Researcher: The target is an SCP2 domain-containing protein from Nocardia, possibly just one domain of it. Its site mixes greasy helical side chains with arginines, so a binder has to cover hydrocarbon without leaving those charges buried and unpaired.

The target sequence is: MKRSPLATSAFQLILFLIGRRIQWLARHDRGFRYDIREKRLVLQIALRGGRGIRWFEFRDGTVDTQRGWHPRYEAAARGHLGERVTVLTFASAPTAVRIMTSGTGDLGVYLRAIRSKELALDGDFTLFLWFGWLADQLGPRR

The starting minibinder is: EKKRKEEELKEFLEIYKEGKKEVLEDAEEDLEDDDDDDDGEEIIEEIKKFLKEIAKIIAPKFYGLFFN

Modeller: All structures here are computed, and every outcome is a predicted change in binding, with nothing measured. The starting design has no reliable placement on the target.

Researcher: It is our incumbent, the best design so far, and each trial mutates the incumbent. What does E18Q+D30Q+F66I do?

Modeller: Predicted affinity falls. Two acids leave the binder's first helix, and an aromatic ring leaves its tail loop. Less negative charge may suit an arginine-rich site poorly, but neither design docks convincingly, so that is conjecture.

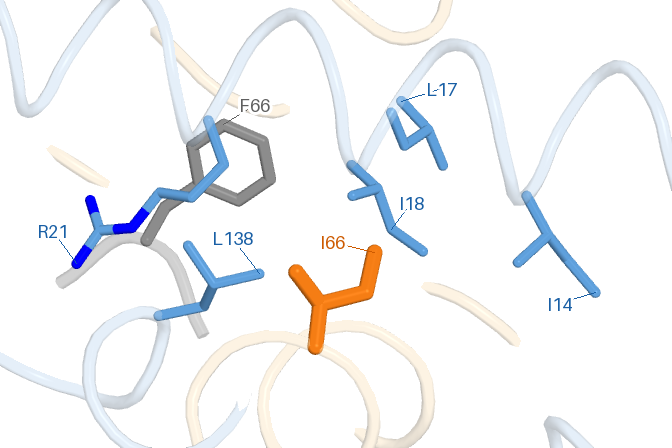
F66I, superposed near target Leu17, Ile18 and Arg21, with the old side chain gray, the new one orange and target residues blue. Throughout, dashed lines are the polar contacts of just the one model drawn; some don't hold up in repeat predictions, and the text doesn't count them.

Researcher: And Y16I+G19I+V23N, all in the first helix?

Modeller: It is predicted to be deleterious. The helix loses a ring, gains bulk at a glycine and trades a hydrophobic valine for an amide. With the pose still uncertain, I cannot assign the cost.

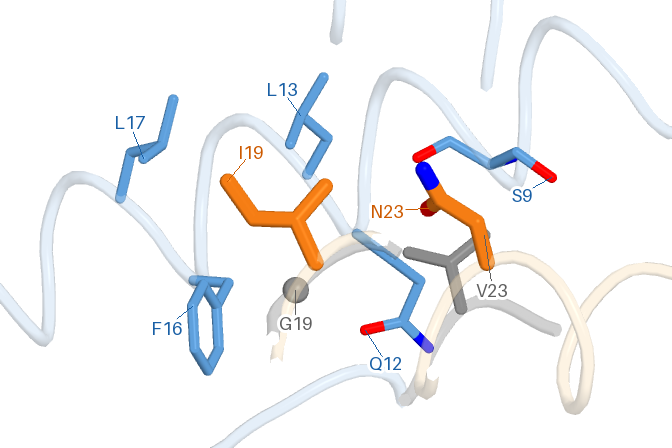
V23N and G19I with target Gln12, Leu13 and Phe16.

Researcher: What about E25Q+E46K?

Modeller: That is inferior by the score. Each helix loses an acid, and the second gains a positive charge. There are no trustworthy contacts to explain it.

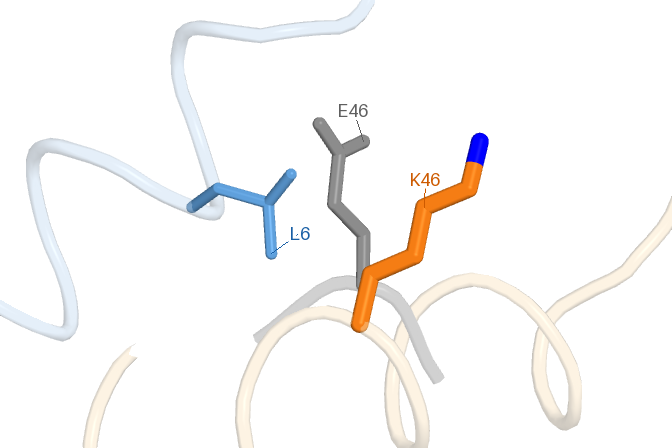
E46K, superposed beside target Leu6.

Researcher: How does E22A+I43E fare?

Modeller: Predicted affinity decreases. The first helix gives up a carboxylate, while the second takes one in place of a hydrophobic side chain. Either could matter, and the docking remains unresolved.

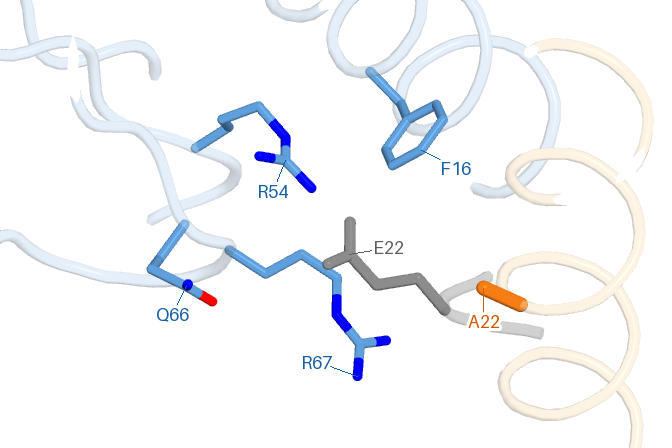
E22A with target Phe16, Arg54 and Arg67.

Researcher: What about F62L alone?

Modeller: It is predicted to be roughly neutral. A smaller aliphatic group replaces a ring late in the second helix, and the binder still finds no definite position.

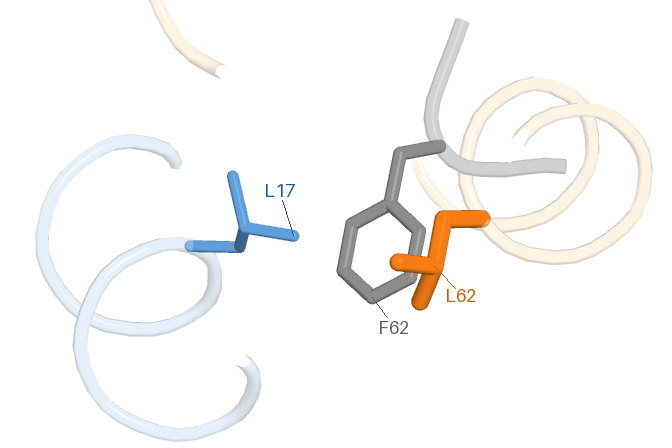
F62L beside target Leu17.

Researcher: And I15E+F50I?

Modeller: The pair is predicted to destabilize the complex. It charges a hydrophobic position in the first helix and shrinks one in the second. Lost nonpolar surface is a possible cause, though no dependable pose supports it.

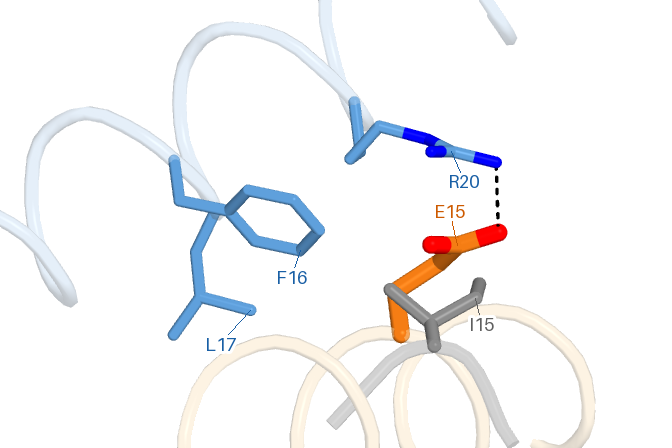
I15E with target Phe16, Leu17 and Arg20.

Researcher: What happens with E29D+E46M+L65V?

Modeller: Predicted affinity falls. Aspartate shortens an acid in the first helix, methionine replaces one in the second, and valine trims the tail. The binding geometry is too uncertain to say why, and the starting design remains the incumbent.

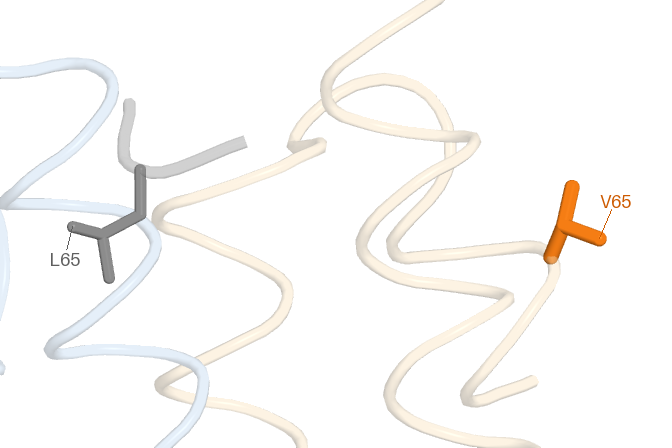
L65V, superposed, with no target residue near enough to draw.

Researcher: What does Y63L do?

Modeller: Predicted affinity rises sharply, and this becomes the incumbent. The binder now adopts a well-defined pose, yet its Leu63, at the end of the second helix, makes no consistent contact with the target. The effect may be indirect, perhaps through how that helix end settles without the bulky phenol.

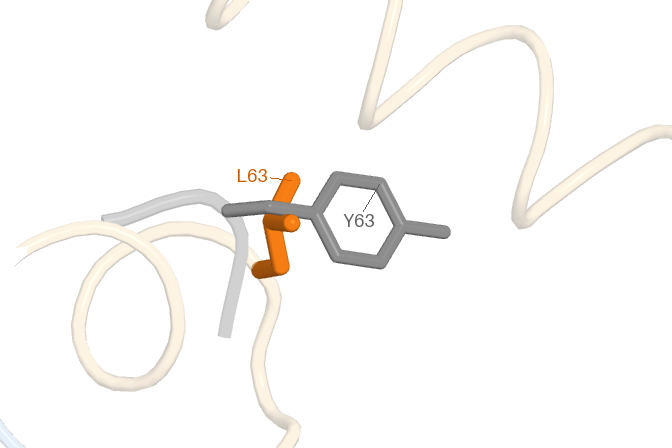
Y63L, with no target residue within drawing range.

Researcher: From there, what about D26N+I43V+L51Y?

Modeller: It is far inferior by the score, and the pose dissolves. In the incumbent, binder Asp26 forms a salt bridge with target Arg67, Ile43 rests on target Lys2 and Pro5, and Leu51 fits against target Ser9, Ala10 and Leu13. Tyrosine may be too large for that spot, but the accompanying losses of a charge and a methyl group prevent me from singling it out.

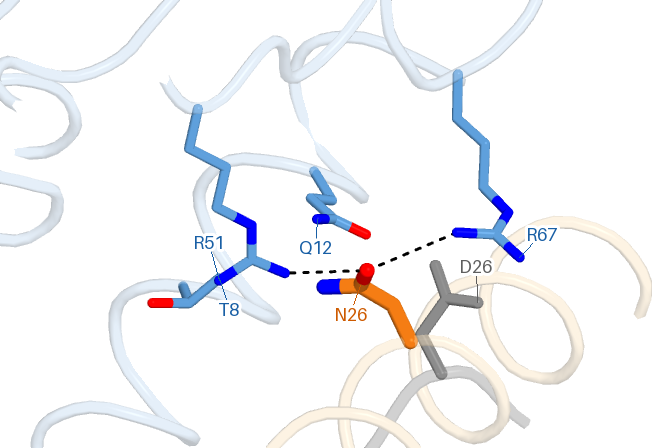
D26N with target Gln12, Arg51 and Arg67.

Researcher: And I57E+K61E+F62E?

Modeller: This is predicted to be strongly deleterious, with no clear placement left. Binder Ile57 lies against target Thr101, Lys61 against target Thr104, and Phe62 against target Leu17, Ile18 and Arg21. Even with an arginine nearby, clustered carboxylates probably pay too much to shed water on this largely uncharged surface.

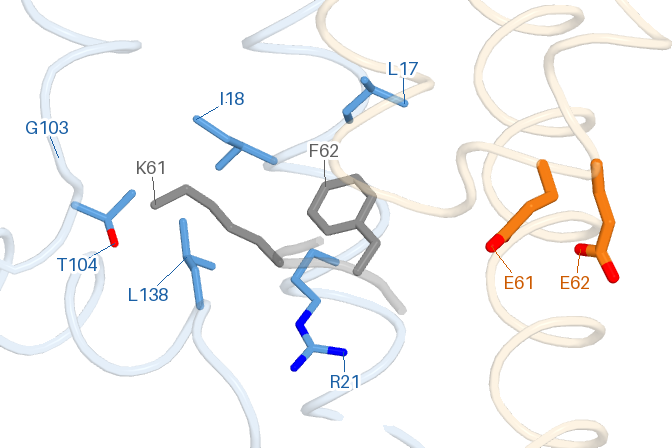
K61E and F62E, superposed near target Leu17, Arg21 and Thr104.

Researcher: What does F62L do on this incumbent?

Modeller: Predicted affinity decreases steeply. The ring's contacts with target Leu17, Ile18 and Arg21 go, and the leucine variant cannot be placed reliably. The mutation that is neutral in the starting design is costly here, perhaps because there is now a defined interface to lose.

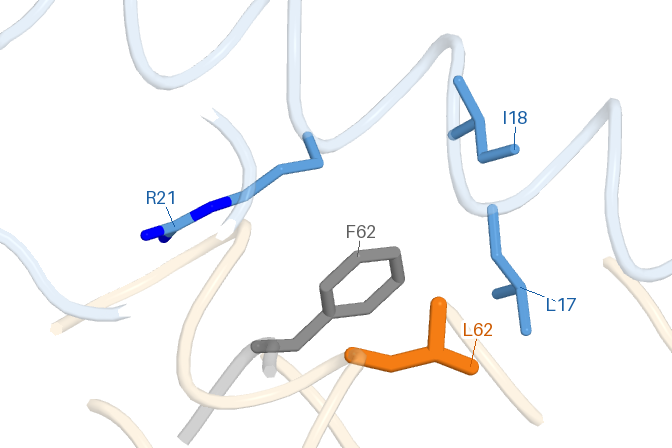
F62L, superposed near target Leu17, Ile18 and Arg21.

Researcher: And the combination F62L+F66N?

Modeller: It is predicted to stabilize the complex greatly, and both mutations enter the incumbent. Binder Leu62 meets target Leu17, Arg21 and Leu138 in place of the ring's set of partners, and its backbone hydrogen-bonds to Arg21. Elsewhere, binder Glu25 gains a salt bridge to target Arg67, Asp26 a hydrogen bond to target Gln12, and Lys61 a contact with target Thr101.

Only F66N separates this from the previous trial, so it makes the difference when Leu62 is present. Yet neither phenylalanine nor asparagine at binder position 66 holds a lasting target contact. A more polar tail may discourage a competing arrangement, but that is inference.

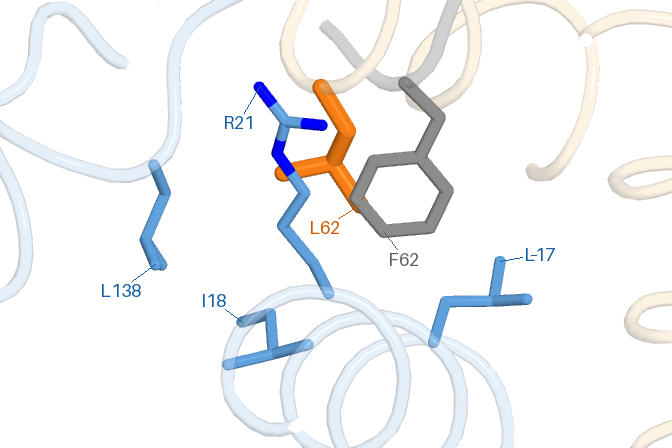
F62L with target Leu17, Ile18, Arg21 and Leu138.

Researcher: What about I15D+I58Q?

Modeller: Predicted affinity falls a long way, and the docking becomes uncertain. Binder Ile15 covers target Phe16 and Arg20, while Ile58 covers target Ile14 and Leu17. Polar replacements probably match that hydrocarbon poorly. The earlier trial containing I15E points the same way, though neither isolates position 15.

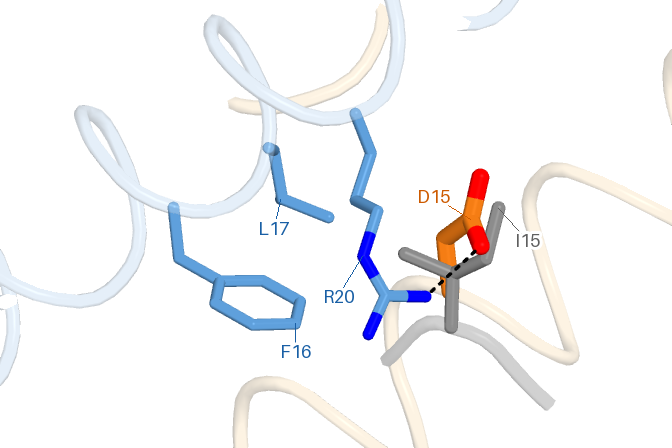
I15D with target Phe16, Leu17 and Arg20.

Researcher: How does E22F+D26E+L62N compare?

Modeller: By the score it is much inferior, and it has no settled pose. Binder Glu22 touches target Phe16, pairs with target Arg54 and makes a backbone hydrogen bond to target Arg67. Phenylalanine cannot supply that ion pair. Glutamate lengthens binder Asp26, which already reaches target Gln12 and Arg67, and binder Asn62 brings an amide to a leucine patch. Any of these could contribute.

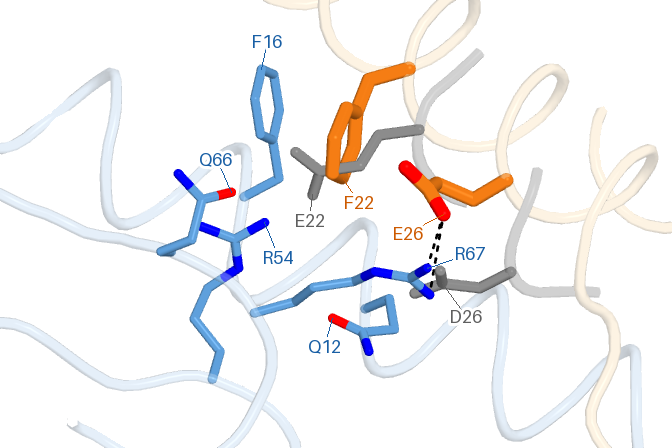
E22F and D26E with target Gln12, Phe16, Arg54 and Arg67.

Researcher: And K21A+D26N+P60K?

Modeller: Predicted affinity increases, making this the incumbent. Binder Asn26 lies against target Gln12 and Arg67, with a hydrogen bond to Arg67 replacing the salt bridge and the bond to Gln12. Binder position 21 has no regular target partner before or after, and position 60 only grazes target Pro140 either way.

Alanine and the removal of a proline could favor the helices, which the contacts cannot show. The gain comes despite binder Glu22 and Leu62 losing their backbone hydrogen bonds, and Leu62 leaving target Leu17. No mutation earns individual credit, but a charge at binder position 26 is evidently dispensable here.

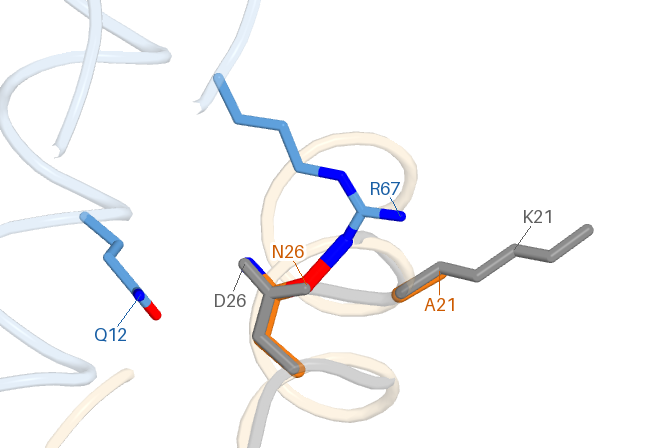
D26N and K21A with target Gln12 and Arg67.

Researcher: What does E46K do alone?

Modeller: Predicted affinity is essentially unchanged, so the incumbent stays. Glutamate and lysine both lean on target Leu6, presumably through their methylene groups, which would explain why the charge matters little.

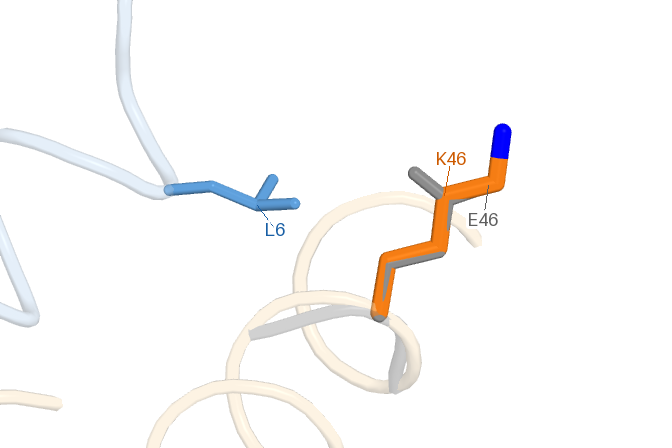
E46K beside target Leu6.

Researcher: Which design is best overall?

Modeller: The one carrying K21A+D26N+P60K+F62L+Y63L+F66N. It is far superior to the start by the score, and its interface is confidently modelled.

Its sequence is: EKKRKEEELKEFLEIYKEGKAEVLENAEEDLEDDDDDDDGEEIIEEIKKFLKEIAKIIAKKLLGLNFN

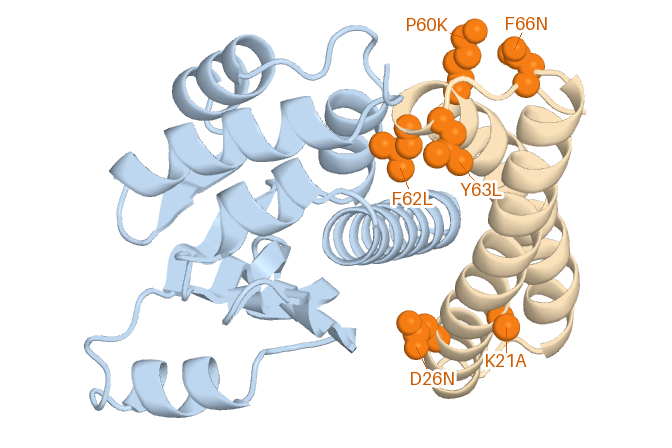
The final complex, with the target pale blue, the binder pale orange and side chains differing from the start as orange spheres.

Researcher: So what does this target want from a binder?

Modeller: The predictions favor two helices laying hydrophobic side chains along the target helix from Pro5 to Arg21. On the binder's first helix, Phe12, Ile15, Tyr16 and Val23 cover target Leu13, Leu17 and the stem of Arg20. On its second, Ile43, Ile47, Phe50, Leu51, Ile54 and Ile58 run from target Pro5 to Leu17. Binder Ile57 meets target Thr101, and Leu62 and Leu63 now both touch target Arg21.

Around that core, they favor polar partners. Binder Glu18, Glu22 and Asp30 pair with target Arg20, Arg54 and Arg51 respectively. Binder Asn26 hydrogen-bonds to target Arg67, and Lys61 to the backbone of target Ser102 and Gly103. Binder position 46 accepts either charge.

They argue against putting charged or polar groups in the hydrophobic core and against stripping the arginines of their partners, although that evidence comes from combined mutations. At the binder's far end, they favor leucine over tyrosine at 63, and leucine at 62 when asparagine accompanies it at 66.